# Side-chain changes in a nanobody against a HicB family antitoxin

A binder to this site must cover exposed aromatic and aliphatic side chains on a β-sheet while accommodating both acidic and basic residues nearby. The target is a type II toxin-antitoxin system HicB family antitoxin from Bacteroidota, and the binder is a nanobody. All structures and binding effects described here are computed, not measured.

Target sequence: MAKNTLQKESNSISLNVQVALFQEDGIWVAYCPALEVSSYGDDEHDAKNAFEEAIGIFLSETERKGTLEKYLLKLGWQLQQKPKPMYNQPHRSLQQNRRLLKKSPRIYNERIAIPVA

Starting nanobody: DVQLQASGGGSVQAGGSLRLSCVASQNIFIFFFMGWYRQVPGSQRERVALIGGYRIKYAGSVEGRFTISRDNAKNSIYLQMNNLKPEDSAVYYCRAFTFDSYWGQGTQVTVSS

In silico complex, binder last:
Amino acid sequence: MAKNTLQKESNSISLNVQVALFQEDGIWVAYCPALEVSSYGDDEHDAKNAFEEAIGIFLSETERKGTLEKYLLKLGWQLQQKPKPMYNQPHRSLQQNRRLLKKSPRIYNERIAIPVA
Amino acid sequence: DVQLQASGGGSVQAGGSLRLSCVASQNIFIFFFMGWYRQVPGSQRERVALIGGYRIKYAGSVEGRFTISRDNAKNSIYLQMNNLKPEDSAVYYCRAFTFDSYWGQGTQVTVSS
């Protein structure tokens, strides 16, 4: 079972999320249901790179604005305090999204650690 | 479910300019990609421009003449259309993309010779 997790550390944010990769209208789309972030590219590799870029922007902007936790809670992420603080999203898995599954996506896990100032 | 409203169409002479606007009825989550499409009767919708993250893409026929932009605070995207040609005449639609597609109602652009 893939897990959507986000952990804030002193100088970084660590993120693990499921990503759906599929073609639409002659472009490749990478979409993360847990964060509702999408990107596009000219091929699979390009779309994955675009997604990493998009997530980096997302994390940097929401952390800078102090809105990350509010956004996560709005999307149904939950804070698990023990053994250490970690956000997880149990309700937005790829397996639970029938309309997304109809696009026959390739599924991969994205792992990102982003430094924060 | 997202509702999109496109506006700013109209009639202009060739060489003229128009600016289309598209506003969403609810928050567009950060980093959706969005775009403009156009359609003439009897044809399929044609992709004109996309915007998302750092990435902007134009159809070859409009590159250098059209500029797409986004204002996340207003949940809006725009299409500045310069040096318009009769072949740019179409109904223009905005689209927001997550894993599915949300389309606005179209706005008519008519370019006369």
């Amino acid at each position: 079972m893939a897990k959507n997790t986000l952990q804030k550390e002193s100088n970084s944010i660590s993120l693990n999320v499921q990503v759906a990769l599929f073609q639409e209208d002659g472009i490749w789309v990478a979409y993360c249901p847990a964060l509702e972030v999408s990107s596009y590219g000219d091929d699979e590799h390009d779309a994955k790179n675009a997604f990493e870029e998009a997530i980096g922007i997302f994390l940097s902007e929401t952390e800078r604005k102090g809105t990350l936790e509010k956004y996560l809670l709005k999307l149904g992420w939950q804070l698990q305090q023990k053994p250490k603080p970690m956000y997880n999203q149990p309700h937005r898995s790829l397996q639970q999204n029938r309309r997304l599954l109809k696009k026959s996506p390739r599924i991969y896990n994205e792992r990102i650690a982003i430094p924060v100032a | 479910d997202v509702q999109l409203q496109a506006s700013g169409g109209g009639s202009v002479q060739a060489g003229g300019s128009l600016r289309l606007s598209c506003v969403a009825s609810q928050n567009i989550f950060i980093f959706f990609f969005m775009g403009w499409y156009r359609q003439v009767p009897g044809s399929q919708r044609e992709r004109v421009a996309l915007i998302g993250g750092y990435r902007i893409k134009y159809a070859g026929s409009v590159e250098g003449r059209f500029t797409i932009s986004r204002d996340n605070a207003k949940n809006s995207i725009y299409l500045q259309m310069n040096n318009l040609k009769p072949e740019d005449s179409a109904v223009y639609y905005c689209r927001a993309f997550t894993f599915d597609s949300y389309w606005g109602q179209g706005t008519q652009v008519t370019v006369s010779s």

Numbering runs sequentially along each chain, not by an antibody scheme. Each candidate is made from, and compared with, the template, meaning the best design so far. Changes are always in the binder and carry forward only where stated.

## Arg55→Trp/Thr98→Val

In this binder, Arg55→Trp/Thr98→Val is predicted to reduce binding. Arg55 in CDR2 forms salt bridges with target Asp46 and Glu53 and hydrogen bonds with target Tyr40. Tryptophan only packs, against target Ile27 and Tyr40, probably a poor exchange beside acidic residues. Val98 in CDR3 also loses threonine's contact with target Tyr31, and the pose shifts.

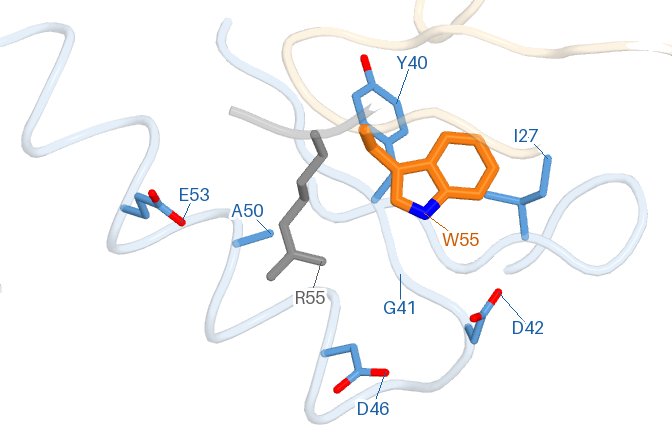
Arg55→Trp near target Tyr40, Asp46 and Glu53, with the old side chain gray, the new one orange and target residues blue. Dashes in these pictures mark polar contacts in a single prediction; the discussion ignores those that don't recur across predictions.

## Gly53→Asn

The Gly53→Asn variant looks like neither a better nor a worse binder than the template in the model. Asparagine in CDR2 packs against target Ile57, which glycine only grazes, and binder Phe31 and Phe33 gain hydrogen bonds to target Ser38. The cost of placing a polar amide against isoleucine may offset these gains.

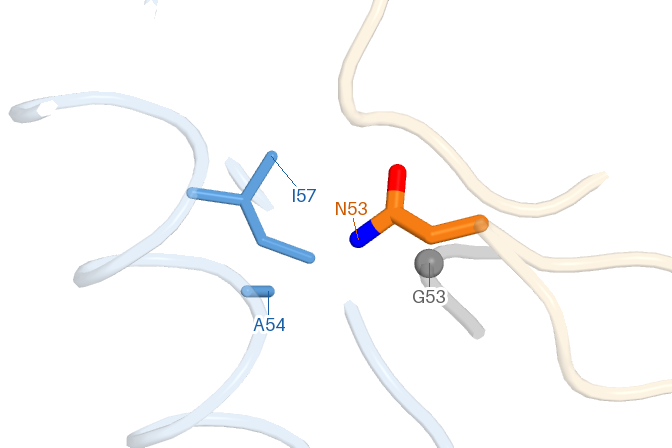
Gly53→Asn beside target Ala54 and Ile57.

## Tyr54→Met/Arg55→Tyr

Tyr54→Met/Arg55→Tyr weakens predicted binding to the target. Methionine gives up most of Tyr54's packing against target Glu53 and Ile57. Tyr55 hydrogen-bonds to target Asp42, but a neutral ring cannot replace arginine's salt bridges, and the pose moves. Either change could be responsible.

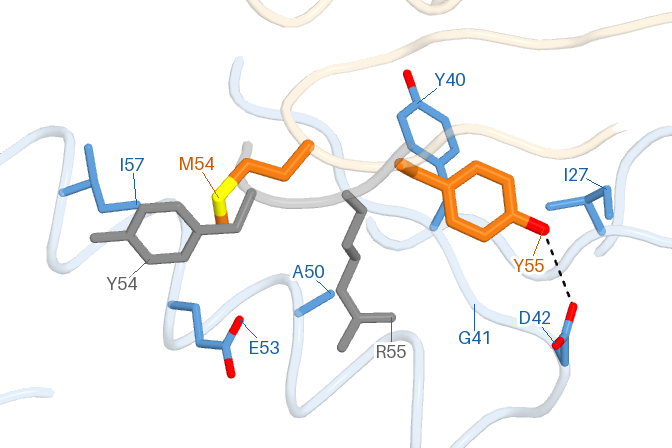
Tyr54→Met/Arg55→Tyr near target Tyr40, Asp42, Glu53 and Ile57.

## Phe33→Gln/Arg55→Met

Phe33→Gln/Arg55→Met sharply reduces predicted binding, and no reliable pose emerges. In the template, Phe33 of CDR1 covers target Ile27, Val29 and Ser38 through Tyr40. Removing this ring together with the charge of Arg55 plausibly takes away two anchors at once.

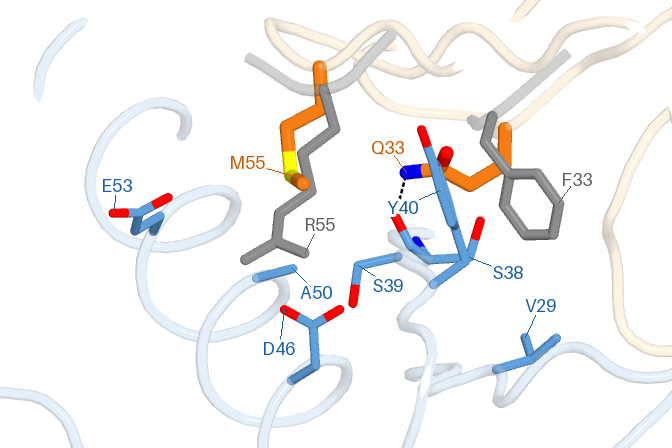
Phe33→Gln/Arg55→Met with target Val29, Tyr40, Asp46 and Glu53.

## Asn27→Glu

The Asn27→Glu variant is modelled as a better binder than the template. Asparagine in CDR1 only brushes target Lys74, whereas the longer, negatively charged glutamate forms a salt bridge with it, which likely explains the gain. This candidate becomes the template.

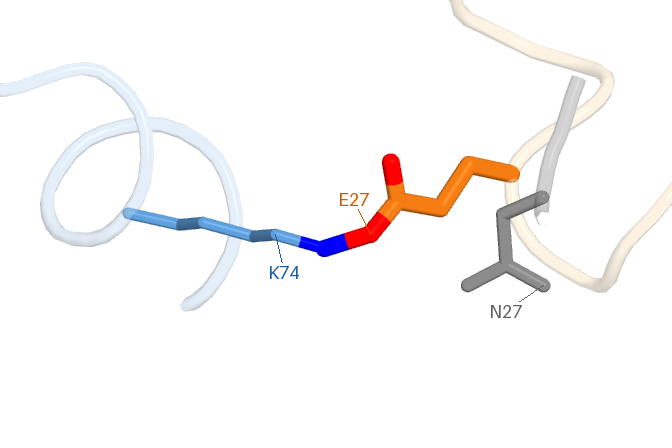
Asn27→Glu beside target Lys74.

## Ile30→Ser/Phe97→Leu

Ile30→Ser/Phe97→Leu is expected to weaken binding. Serine in CDR1 loses isoleucine's marginal contact with target Val37, while Leu97 in CDR3 keeps the backbone hydrogen bond to target Ser38. These small differences do not explain the decline.

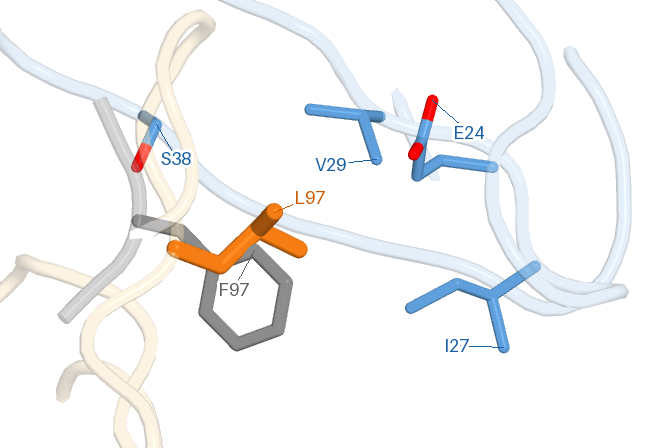
Phe97→Leu near target Glu24, Val29 and Ser38.

## Thr98→Leu/Phe99→Trp

In this binder, Thr98→Leu/Phe99→Trp reduces computed binding. Leu98 adds packing against target Glu36. At CDR3 position 99, tryptophan still meets target Tyr31, Arg99 and Leu100 but loses the contact with target Asn97 and the backbone hydrogen bond to target Lys103. The larger ring may fit less well.

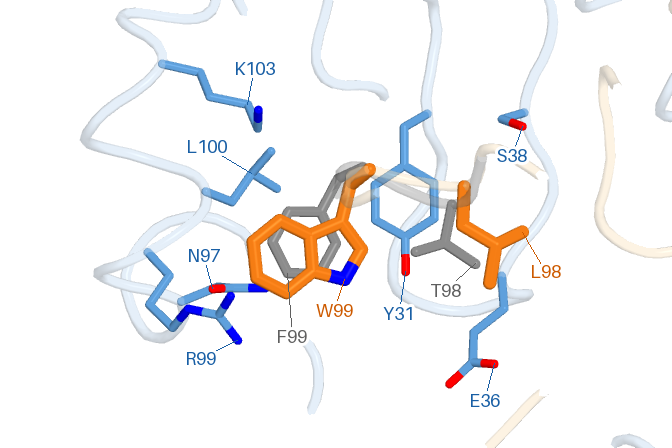
Thr98→Leu/Phe99→Trp near target Tyr31, Glu36, Leu100 and Lys103.

## Phe97→Leu/Thr98→Ser

The Phe97→Leu/Thr98→Ser variant looks like a better binder than the template in the prediction. Leu97 trades the hydrogen bond to target Ser38 for packing on target Glu24, and Ser98 leaves target Tyr31. In the shifted pose, binder Phe33 covers less of the sheet, but binder Phe32 settles onto target Phe22, Val29 and Tyr31. The smaller side chains may make room for this hydrophobic contact. Both changes enter the template.

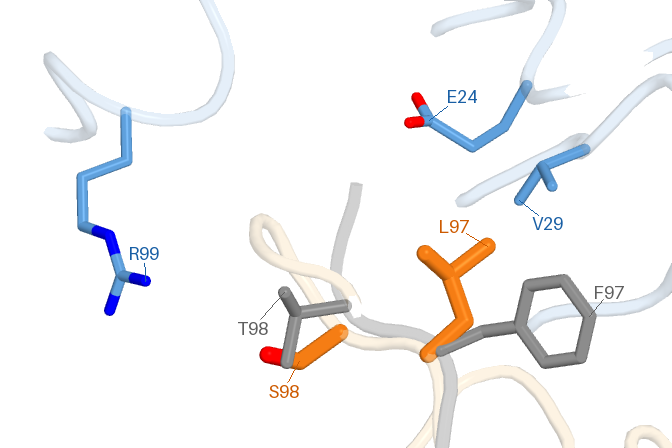
Phe97→Leu/Thr98→Ser near target Glu24, Val29 and Arg99, with the old binder laid onto the new pose.

## Glu27→Asn/Gly53→Ala

Glu27→Asn/Gly53→Ala greatly weakens modelled binding. Neither residue at binder position 27 holds a steady contact here. Ala53 loses glycine's backbone hydrogen bond to target Ser39, and as the pose shifts, binder Tyr54 and Lys57 lose packing on target Phe58 and Tyr40, respectively. The two changes cannot be weighed separately.

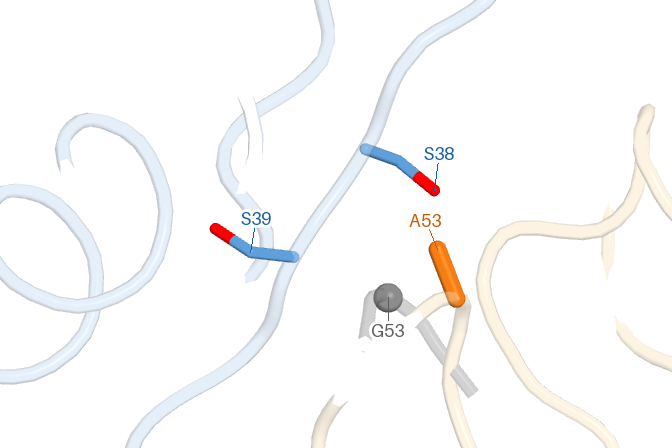
Gly53→Ala beside target Ser38 and Ser39.

## Gly53→Ala/Leu97→Phe

In this binder, Gly53→Ala/Leu97→Phe is predicted to boost binding. Ala53 has no steady target contact, but neighboring Gly52 gains a backbone hydrogen bond to target Tyr40, and binder Leu50 packs on target Ile27. Phe97 reaches target Phe22 as well as Glu24, a plausibly favorable aromatic pairing. Both changes carry forward, and the result shows that Ala53 need not be harmful.

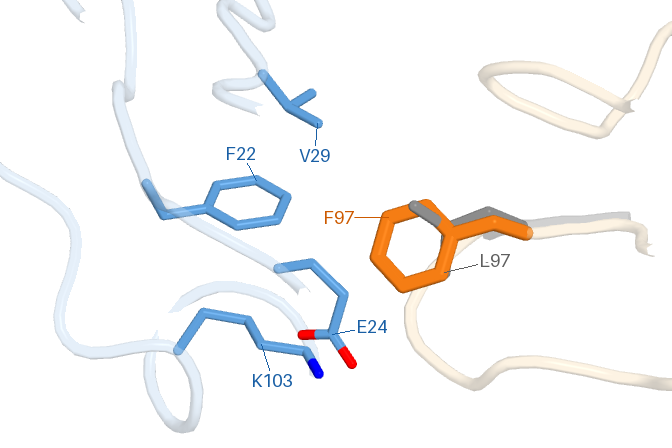
Leu97→Phe near target Phe22, Glu24 and Val29.

## Phe99→Arg

The Phe99→Arg variant is modelled as a far worse binder than the template. Phenylalanine packs against target Arg99 and Leu100, with a backbone hydrogen bond to target Lys103. Arginine instead contacts target Tyr31 and Asn97, perhaps repelled by that basic helix. The pose shifts, and binder Phe32 leaves its hydrophobic patch.

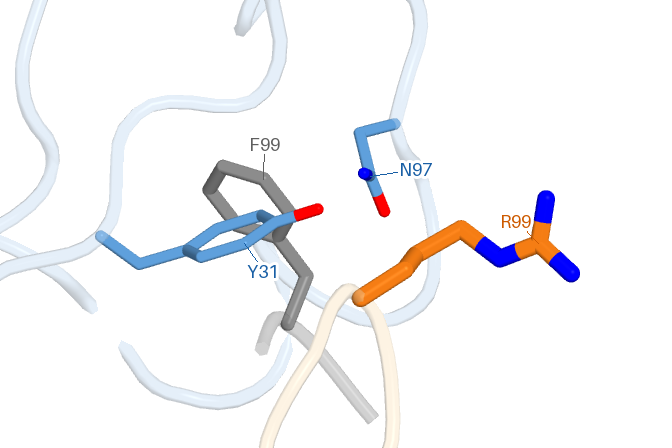
Phe99→Arg near target Tyr31 and Asn97, with the old binder laid onto the new pose.

## Phe99→Leu

Phe99→Leu greatly weakens predicted binding. Leucine keeps phenylalanine's partners and adds packing on target Tyr31 and Lys103, so local contacts do not explain the loss. Farther away, binder Arg47 and Lys57 lose salt bridges to target Asp42 and Asp46, respectively. Hydrophobicity alone appears insufficient at this position.

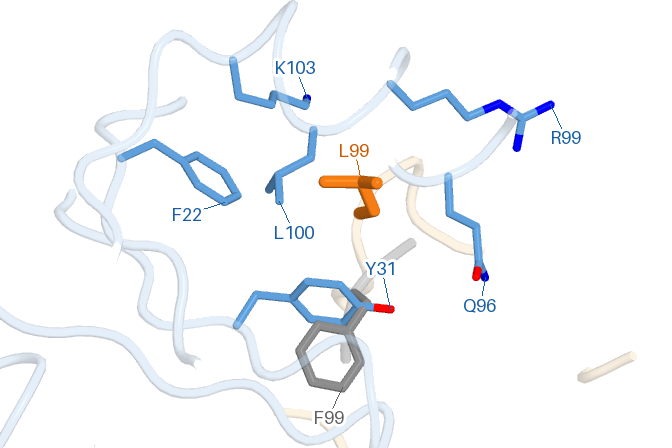
Phe99→Leu near target Tyr31, Arg99, Leu100 and Lys103, with the old binder laid onto the new pose.

## Phe33→Gln/Ile51→Val

Phe33→Gln/Ile51→Val is expected to reduce binding substantially. Glutamine keeps contact with target Tyr40 but loses target Ile27, and binder Gly52 loses its hydrogen bond. Position 51 in CDR2 only skims target Tyr40 with either residue, making the polar replacement of Phe33 the likelier cause.

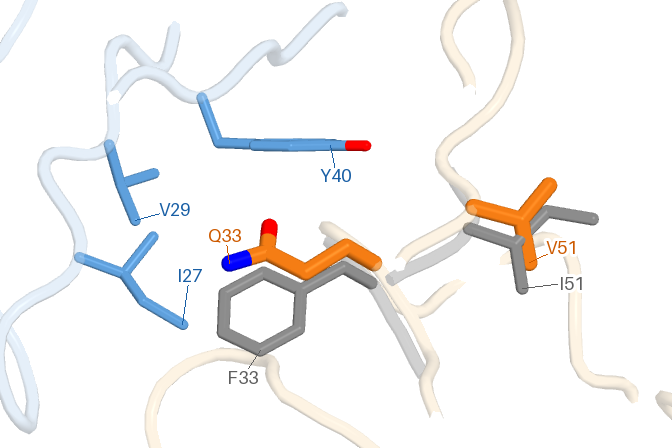
Phe33→Gln/Ile51→Val near target Ile27, Val29 and Tyr40.

## Tyr54→Phe/Phe99→Val

The Tyr54→Phe/Phe99→Val variant looks like a much worse binder than the template in the model. Phe54 retains target Ile57 but loses target Ala54. Val99 keeps the helix contacts, yet the pose shifts and binder Phe32 is displaced. Valine may be too small to preserve the template's arrangement, although neither change is isolated.

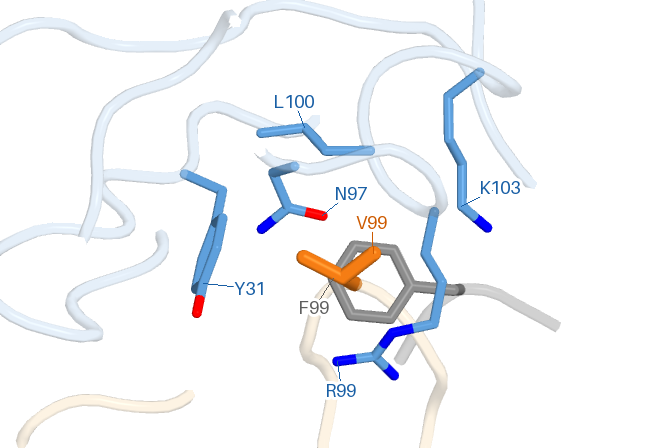
Phe99→Val near target Tyr31, Arg99, Leu100 and Lys103.

## Ile30→Glu/Ser98→Thr

Ile30→Glu/Ser98→Thr markedly weakens computed binding. Where isoleucine has no steady contact, glutamate forms a salt bridge with target Lys65 but lies close to like-charged target Glu61. Thr98 grazes target Tyr31 instead of Arg99, and binder Phe32 loses its patch as the pose moves. Repulsion and the added methyl group could both contribute.

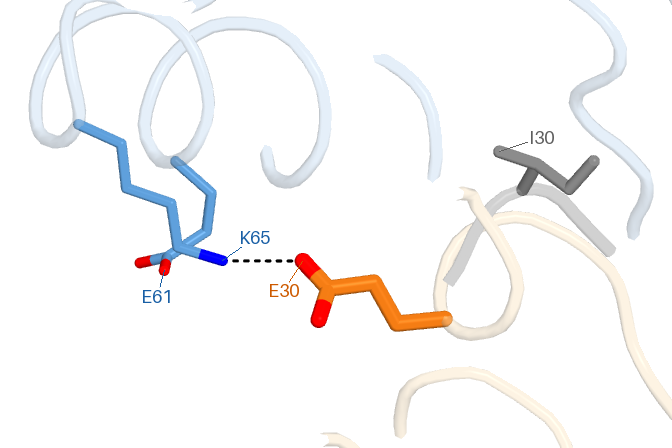
Ile30→Glu between target Glu61 and Lys65, with the old binder laid onto the new pose.

## Phe33→Leu/Phe97→Tyr

In this binder, Phe33→Leu/Phe97→Tyr sharply reduces predicted binding. Leu33 exchanges target Ile27 for Ser38, and Tyr97 moves from target Phe22 and Glu24 to Val29. Both gain backbone hydrogen bonds to target Ser38, but these apparently do not compensate for the lost packing, including that of binder Phe32 in the altered pose.

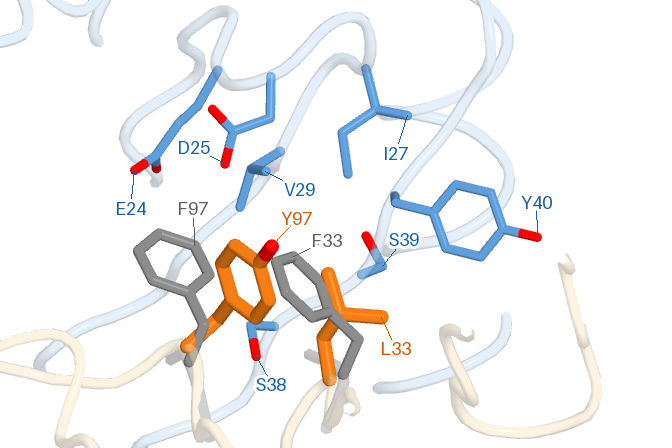
Phe33→Leu/Phe97→Tyr near target Glu24, Ile27, Val29 and Ser38, with the old binder laid onto the new pose.

## Ser101→Phe

The Ser101→Phe variant is modelled as a worse binder than the template. Serine in CDR3 lightly touches target Glu24 and Asp25. Phenylalanine instead packs on target Phe22 and Tyr31, while binder Phe32 loses both in a shifted pose. The two rings seem to compete for one surface.

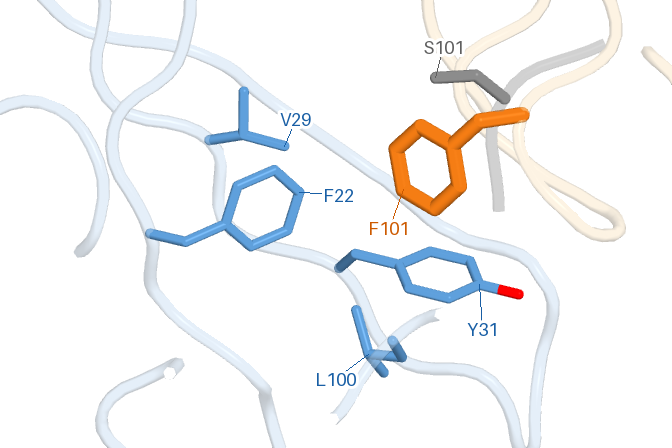
Ser101→Phe near target Phe22, Val29 and Tyr31, with the old binder laid onto the new pose.

## Phe33→Trp/Asp100→Ile

Phe33→Trp/Asp100→Ile is expected to weaken binding greatly. Tryptophan reaches the same target residues as phenylalanine, Ile27 and Tyr40, while isoleucine in CDR3 removes the salt bridge to target Arg99. The bridges from binder Arg47 and Lys57 to target Asp42 and Asp46 also disappear. Lost charge pairing is a plausible cause, though the larger ring may contribute.

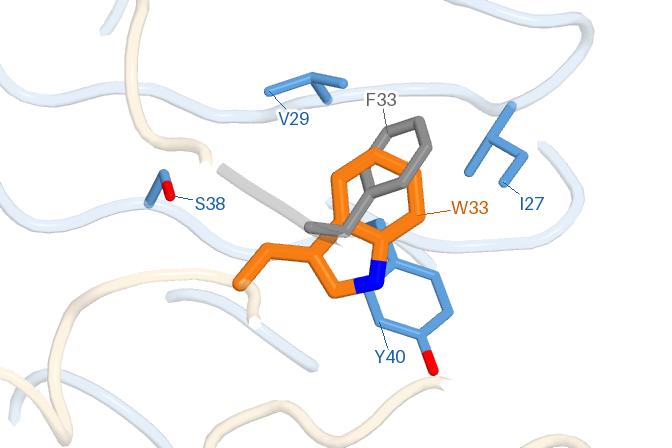
Phe33→Trp near target Ile27, Val29 and Tyr40.

## Gly52→Ile/Arg55→Leu

Gly52→Ile/Arg55→Leu severely reduces predicted binding, leaving no dependable pose. Both original residues hydrogen-bond to target Tyr40, and Arg55 also pairs with target Asp46. Branched isoleucine may crowd the strand, and leucine offers the aspartate no charge.

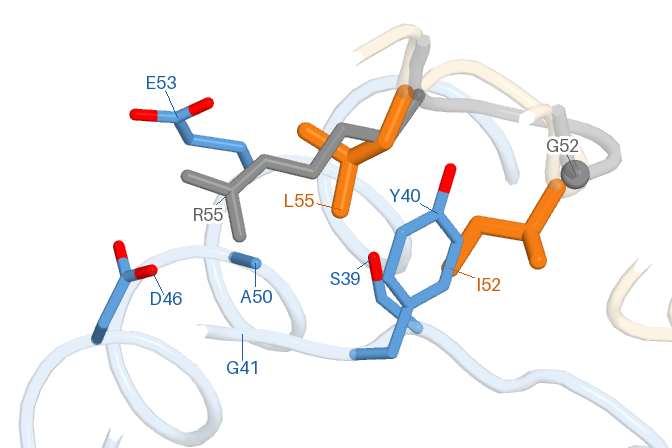
Gly52→Ile/Arg55→Leu near target Tyr40 and Asp46, with the variant laid onto the earlier design's pose.

## The final design and what the target favors

The best design is the Gly53→Ala/Leu97→Phe candidate, which differs from the start by Asn27→Glu/Gly53→Ala/Thr98→Ser. It is predicted to bind far better than the starting nanobody, with a confidently modelled interface.

Final sequence: DVQLQASGGGSVQAGGSLRLSCVASQEIFIFFFMGWYRQVPGSQRERVALIGAYRIKYAGSVEGRFTISRDNAKNSIYLQMNNLKPEDSAVYYCRAFSFDSYWGQGTQVTVSS

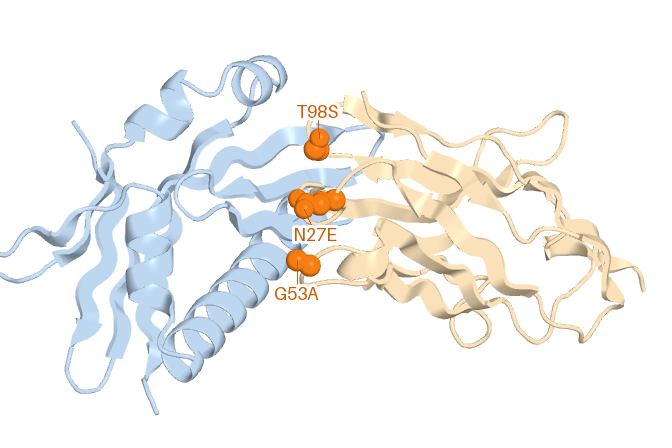
The final complex, with the target pale blue, the binder pale orange and side chains that differ from the start as orange spheres.

The predictions favor phenylalanines over the target's sheet: binder Phe32 on target Phe22, Val29 and Tyr31, binder Phe33 on target Ile27 and Tyr40, and binder Phe97 on target Phe22 and Glu24. Binder Phe99 rests on the helix at target Arg99 and Leu100, where even leucine is a poor substitute. In CDR2, Gly52 and Arg55 hydrogen-bond to target Tyr40, and Tyr54 covers target Ala54 and Ile57.

Complementary charges surround this core. Binder Arg47, Arg55, Lys57 and Arg95 meet the acidic group of target Asp25, Asp42 and Asp46, while binder Asp100 pairs with target Arg99. Binder Glu27 is favored over asparagine, although its bridge to target Lys74 does not persist in the final pose.

The predictions argue against replacing binder Phe99 or adding a ring at position 101 that competes with Phe32. Less directly, because these changes come in pairs, they disfavor replacing binder Phe33, removing the charge at 55 or 100, and enlarging residues 52 or 98.